The target is a cupin domain-containing protein from Thiomicrospira.

Target sequence: MARIEVRSDMTEQERIEKRVPHWPVWEKGVSVFPWFYEFEENCYIVEGEAIVMGGGMEPITIKAGDFVTFEEGLTCRWEITQPLKKHYQLG

Starting antibody Fv, numbered sequentially along each chain: VH: QVQLVQSGAEVKKPGSSVKVSCKASGGNFSTSYISWVRQAPGQGLEWMGGIIPIYDITNYAQKFQGRVTITADESTSTAYMELSSLRSEDTAVYYCARIVVDDGLKKTVVWGQGTTVTVSS VL: QSVLTQPPSVSEAPRQRVTISCSGSSSNIGSRNVNWYQQLPGKAPKLLIYYNNKRASGVSDRFSGSKSGTSASLAISGLQSEDEADYYCAARDGKDLVTVFGGGTQLTVL

Predicted structure:
Amino acid sequence: MARIEVRSDMTEQERIEKRVPHWPVWEKGVSVFPWFYEFEENCYIVEGEAIVMGGGMEPITIKAGDFVTFEEGLTCRWEITQPLKKHYQLG
Amino acid sequence: QVQLVQSGAEVKKPGSSVKVSCKASGGNFSTSYISWVRQAPGQGLEWMGGIIPIYDITNYAQKFQGRVTITADESTSTAYMELSSLRSEDTAVYYCARIVVDDGLKKTVVWGQGTTVTVSS
Amino acid sequence: QSVLTQPPSVSEAPRQRVTISCSGSSSNIGSRNVNWYQQLPGKAPKLLIYYNNKRASGVSDRFSGSKSGTSASLAISGLQSEDEADYYCAARDGKDLVTVFGGGTQLTVL
């Protein structure tokens, strides 16, 4: 079953090495919507907060400073609770 | 129930462009991957590219890079495929296709009905 | 020119079992999941198998898939006349996540 992985301890140096600042940016206001991950997605949360539920897991809160991996094939629901900005990379 | 309805058949001259639409109903359009696949008469399936509408991120088969543009309009739940510099070998049926996950978490693919594009002088 | 290689045709008698092979490389089948599609004459394709061996919604358990190394196989048991169709394997290829198809296999039920 596809899962959601969260790291809250990624350093600035590690983000630079992964080239996170060069990844495209996505922003979304307070909202609720479904998401199907055809591709694995890695993202770094710059601002905001959301609750994500999927993969048979308990709801997961993601927030600024988190690095999140959404596994390929995941069906989930996003509940953005504070306007969110992230860098993301597919694949 | 998810459905994909494509625009009608087109007859085009070499060197021109064609833009095929694919309107989705049902399901979540914006976060779904929409693919475009074509099939020339008597030939196999050929993947052209796809898009994730919410990100406006596309990927294209190398063969079509530079000639194909795939776009999406979230407000109308419609994806588009535009192929430029048409040649006779671009004569084909063009399909859009979309992944759907059912209540049992099983995957399937919904296809549009196909759009015949004929390129002739 | 298809990246994935399939036999052009296979045939087998009703109620028998047939397999259709799909050969690729480490950049596609070797590292990525394989899907299988059925295309009946005059129709759009239909997903049969995804993630190498999972049956799509509404697909009979007569259809099964497998993958080993850089090759994949579709098996159809209890062959029926309505199974006459073209069958395509597909997989993602390379880091760009493009999709490649096999050349297709025409199944005849004799």

Every structure and binding outcome here comes from prediction, and none has been measured.

The first round changes heavy-chain Thr31 to Met and Val101 to Lys. Thr31, in CDR-H1, hydrogen-bonds to the target's Pro34 backbone and rests on Trp35, while Val101, in CDR-H3, lies against Phe36. The variant's predicted association is strongly disfavored relative to the parent, the best design so far. No reliable pose emerges; a charge beside Phe36 may be costly, but either change could be responsible.

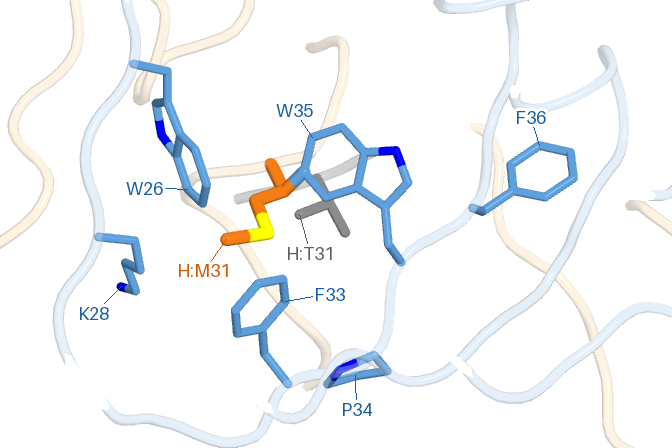
Heavy-chain Thr31 to Met near target Pro34 and Trp35, with the old side chain gray, the new one orange and the target blue. Here and below, any dashes link polar atoms that lie close in one sampled model; the text follows the consensus of the predictions, so the two can differ.

Next come light-chain Tyr51 to Trp and Leu97 to Phe. Tyr51 grazes target Glu72 and Gly73, and Leu97, in CDR-L3, covers Phe39. Variant and parent are predicted to bind about equally, so the parent stays. Trp51 reaches the target's Met1 and Ala2 and Phe97 keeps Phe39, but heavy-chain Asn28 loses its bond to Pro34, so gains and losses may cancel.

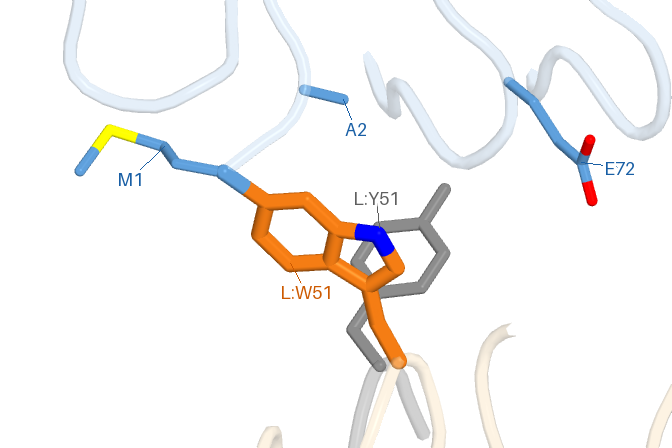
Light-chain Tyr51 to Trp near target Met1, Ala2 and Glu72, with the old binder laid onto the new pose.

Round three changes heavy-chain Tyr55 to Lys and Asn59 to Tyr, both in CDR-H2. Tyr55 nestles among target Trp26, Trp35 and Tyr88 and hydrogen-bonds to Glu41 and Lys86; Asn59 makes no consistent contact. This sequence is predicted to bind far more loosely, with no dependable pose. Lysine probably replaces the ring poorly, especially beside another lysine.

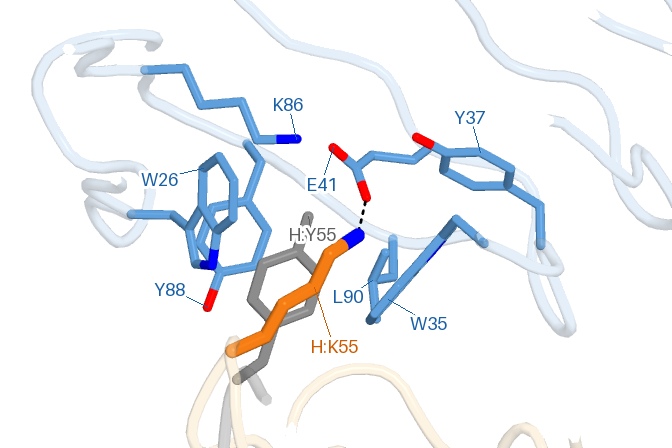
Heavy-chain Tyr55 to Lys among target Trp26, Glu41, Lys86 and Tyr88.

For the binder carrying heavy-chain Ile52 to Val and light-chain Leu97 to Tyr, where both old residues lean on target Phe39, the modelled association is on par with the parent, which is retained. Both replacements still reach Phe39, and Tyr97 adds Gly91, suggesting some latitude in size here.

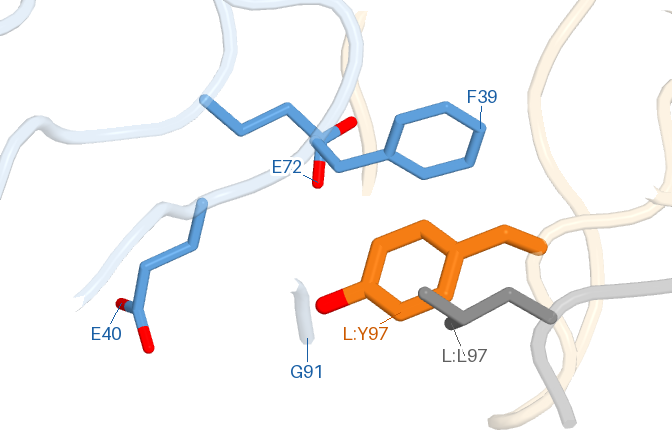
Light-chain Leu97 to Tyr beside target Phe39 and Gly91.

Round five pairs heavy-chain Tyr55 to Met, removing the ring and its bonds to Glu41 and Lys86, with light-chain Tyr51 to Gly, at the fringe near Glu72. Predicted binding is about the same, and the parent stands. The antibody docks differently, however, with Met55 against target Met53, Gly54, Cys76 and Arg77. The tie therefore does not show that methionine suits the original pocket.

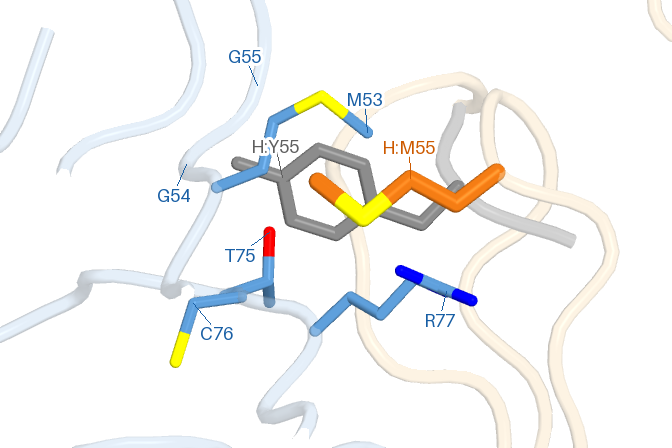
Heavy-chain Tyr55 to Met near target Met53, Cys76 and Arg77, with the old binder laid onto the new pose.

Heavy-chain Tyr55 to Phe removes only the hydroxyl that bonds to Glu41 and Lys86, and comes with light-chain Leu97 to Ser, which shortens the residue on Phe39. The sequence is expected to bind much more loosely, and its placement is uncertain. Lost hydrogen bonds or lost nonpolar cover could each explain this.

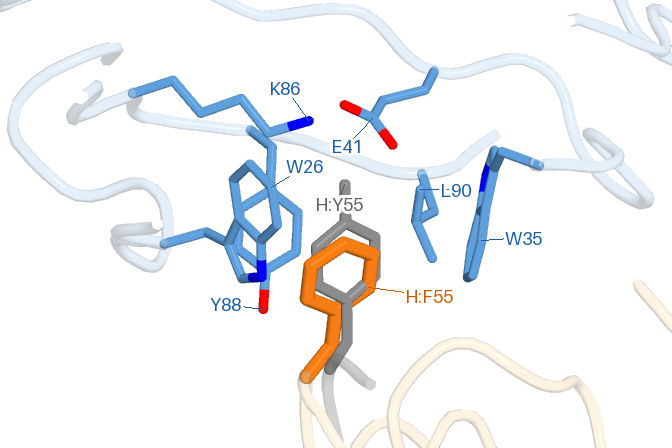
Heavy-chain Tyr55 to Phe near target Glu41, Lys86 and Tyr88.

Round seven changes heavy-chain Ile54 to Gly and light-chain Leu97 to Val. Ile54 sits on target Trp26 and Trp35, and Leu97 on Phe39. The predicted association matches the parent's, and neither change is kept. Gly54 only brushes Trp26, while Val97 holds Phe39. New contacts from heavy-chain Tyr55 to Leu90 and Val101 to Pro34 and Thr75 may compensate.

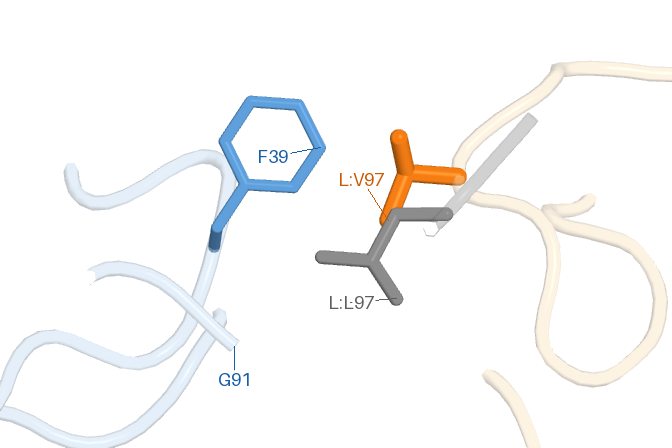
Light-chain Leu97 to Val beside target Phe39 and Gly91.

Heavy-chain Tyr55 to Trp enlarges the ring facing Glu41 and Lys86, alongside light-chain Asn33 to Ser, in CDR-L1, where the asparagine skims Glu72. Against the parent, this variant is computed to bind far more weakly. No trustworthy pose forms, plausibly because an indole cannot reproduce tyrosine's fit and hydrogen bonding.

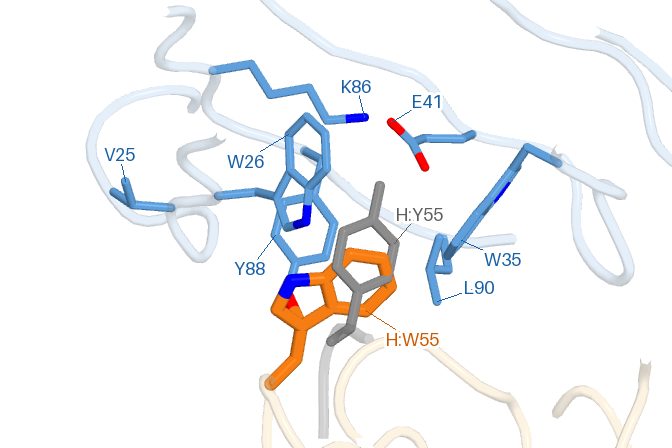
Heavy-chain Tyr55 to Trp among target Trp26, Trp35, Glu41 and Lys86.

Round nine changes heavy-chain Thr31 to Leu and light-chain Arg92 to Asn. Thr31 engages Pro34 and Trp35, while Arg92 forms a salt bridge with Glu38 and touches Phe39. The sequence is predicted to bind more tightly and becomes the parent. Leu31 gives up the hydrogen bond but lies against Phe33 and Trp35, and Asn92 bonds to both the backbone and side chain of Glu38. Aromatic packing and a compact amide may each help. Since leucine is accommodated, Lys101 looks the likelier problem in round one.

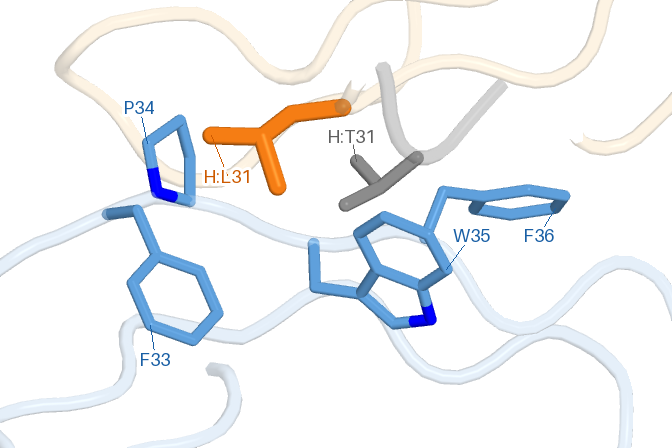
Heavy-chain Thr31 to Leu beside target Phe33, Pro34 and Trp35.

Next are heavy-chain Ile54 to Ala, at Trp26 and Trp35, and heavy-chain Lys107 to Trp, where the lysine now lies along Phe36. The modelled association is strongly disfavored. Ala54 scarcely reaches Trp26, and Trp107 contacts Gly73 and Thr75 instead of Phe36. Hydrogen bonds from heavy-chain Leu105 to Thr75 and light-chain Asn92 to the Glu38 side chain disappear. Glycine was tolerated at 54 earlier, so suspicion falls on the bulky tryptophan.

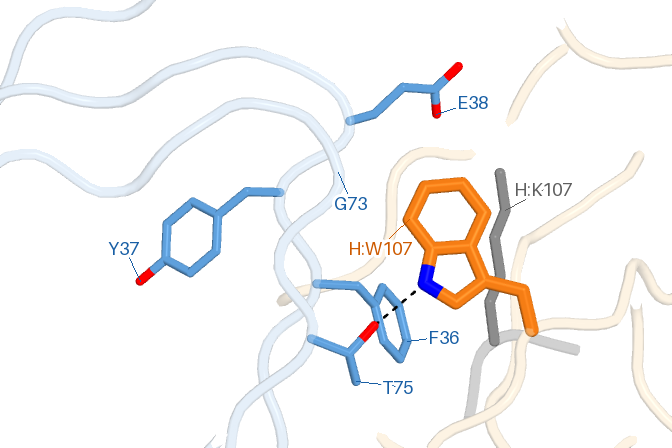
Heavy-chain Lys107 to Trp near target Phe36, Gly73 and Thr75.

Round eleven makes three heavy-chain changes: Ile52 to Thr, Tyr55 to Leu and Ile99 to Val. Ile52 spans Trp35 and Phe39, Tyr55 fills its pocket, and Ile99 touches Phe36. The variant is predicted to bind more weakly than the parent. Val99 keeps Phe36, but Thr52 loses Phe39. Leu55 retains Trp26 and Tyr88, adding a backbone bond to the latter, yet loses Glu41, Lys86 and Leu90, which probably contributes.

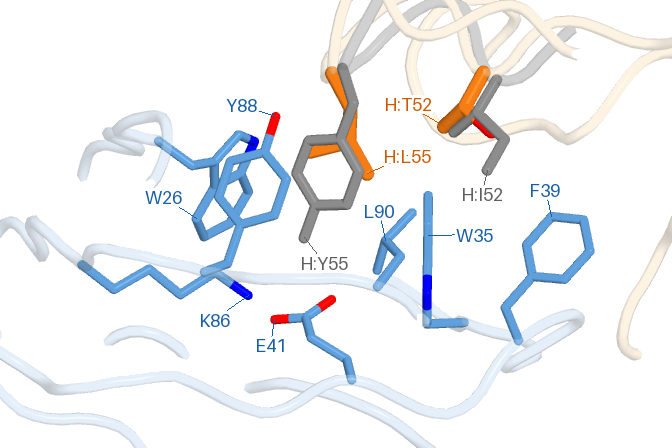
Heavy-chain Tyr55 to Leu and Ile52 to Thr near target Trp26, Trp35, Phe39 and Tyr88.

Heavy-chain Tyr55 to Phe is now paired with light-chain Asn33 to Trp. In this parent Tyr55 still bonds to Glu41 and Lys86, and Asn33 bonds to the Glu72 backbone. Predicted binding is far looser, with no convincing pose. Phenylalanine has now fared badly with two different partners, which points toward the hydroxyl without isolating it.

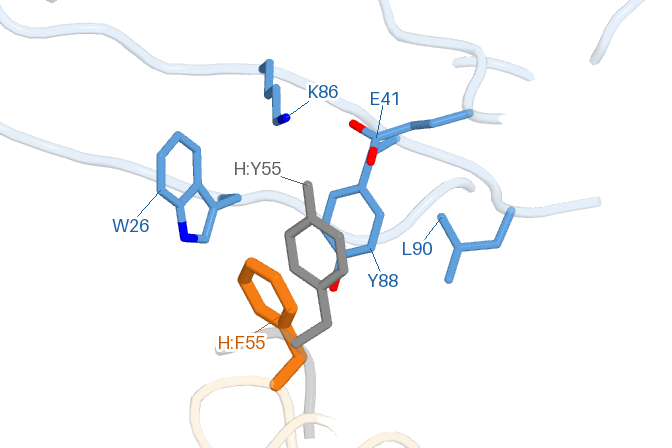
Heavy-chain Tyr55 to Phe near target Glu41 and Lys86, with the variant laid onto the earlier design's pose.

Round thirteen introduces charges with heavy-chain Ile57 to Asp and light-chain Leu97 to Arg. Both old residues touch target Leu90, and Leu97 also covers Phe39. The computed association is level with the parent, which stays. Both replacements keep those contacts, and Arg97 adds Gly91. These positions may be exposed enough to leave the charges in water.

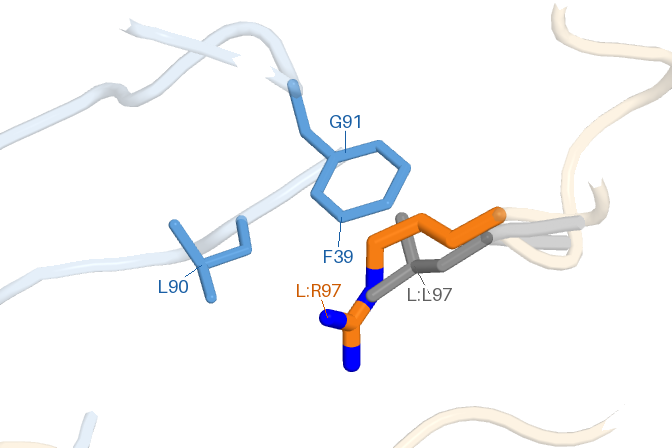
Light-chain Leu97 to Arg beside target Phe39, Leu90 and Gly91.

Then come heavy-chain Tyr33 to Asn and Val100 to Phe. Tyr33 rests on Glu38 and Phe39, whereas Val100 has no stable target contact. The variant is predicted to bind tighter, and both changes carry forward. Asn33 hydrogen-bonds to Glu38 as light-chain Asn92 releases that side chain, and Phe100 just grazes Phe36. An amide may suit the carboxylate better than a ring does, but some packing on Trp26 and Trp35 is lost, so the contacts explain the gain only partly.

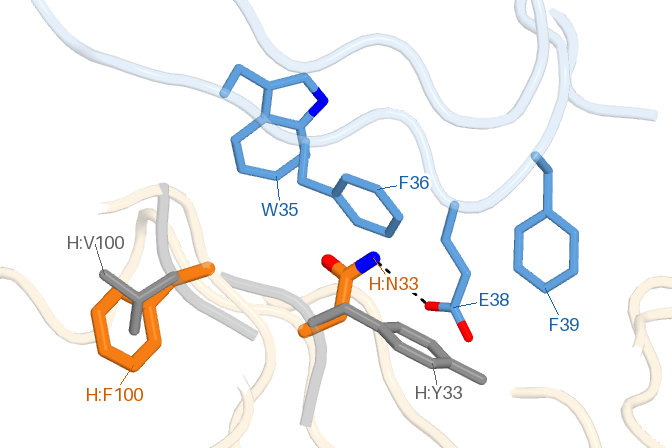
Heavy-chain Tyr33 to Asn and Val100 to Phe near target Phe36, Glu38 and Phe39.

Round fifteen combines heavy-chain Ser30 to Ile and Ile54 to Met with light-chain Arg32 to His. Ser30 skims Trp35, Ile54 now packs only on Trp35, and Arg32 forms a salt bridge with Glu72. The sequence is predicted to bind more tightly and replaces the parent. Ile30 remains marginal, but Met54 spans Trp26 and Trp35, and heavy-chain Leu31 settles onto Pro34 and Trp35. His32 and light-chain Asn33 both hydrogen-bond to Glu72. Fuller tryptophan coverage and these bonds are both plausible contributors.

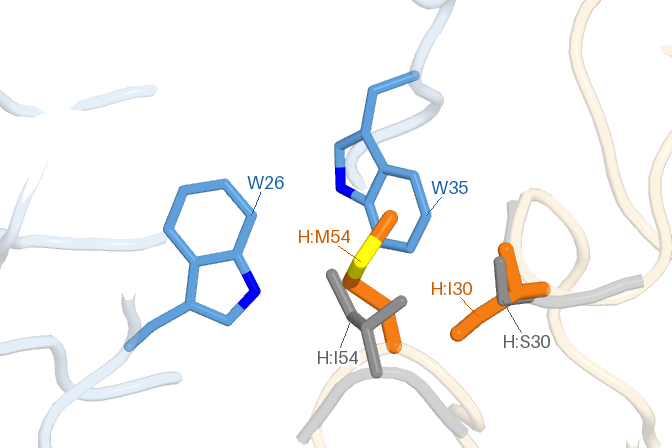
Heavy-chain Ile54 to Met and Ser30 to Ile beside target Trp26 and Trp35.

The best design carries the changes from rounds nine, fourteen and fifteen. It has a confidently modelled interface and is predicted to bind far better than the start.

Final sequence: VH: QVQLVQSGAEVKKPGSSVKVSCKASGGNFILSNISWVRQAPGQGLEWMGGIIPMYDITNYAQKFQGRVTITADESTSTAYMELSSLRSEDTAVYYCARIFVDDGLKKTVVWGQGTTVTVSS VL: QSVLTQPPSVSEAPRQRVTISCSGSSSNIGSHNVNWYQQLPGKAPKLLIYYNNKRASGVSDRFSGSKSGTSASLAISGLQSEDEADYYCAANDGKDLVTVFGGGTQLTVL

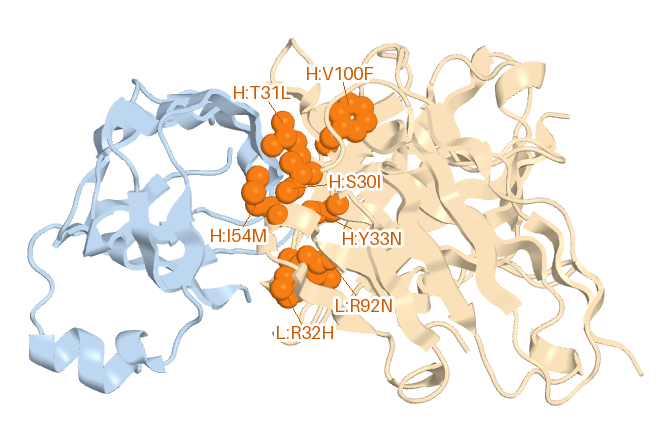
The whole final complex, with the target pale blue, the binder pale orange and side chains that differ from the start as orange spheres.

For this target, the predictions favor tyrosine at heavy-chain 55, its ring against Trp26, Tyr88 and Leu90 and its hydroxyl bonded to Glu41 and Lys86. They favor nonpolar side chains over the target's Phe33 to Phe36 strand, Trp26 and Phe39, supplied by heavy-chain Leu31, Ile52, Met54, Ile99 and Val101. At Glu38 and Glu72, they favor compact hydrogen-bonding residues, namely heavy-chain Asn33 and light-chain His32, Asn33 and Asn92; the arginine salt bridges appear dispensable. Light-chain 97 accepts varied side chains that still reach Phe39. Although no change was tested alone, the predictions argue against replacing heavy-chain Tyr55 and, more tentatively, against a charge at heavy-chain 101 or a bulky ring at heavy-chain 107.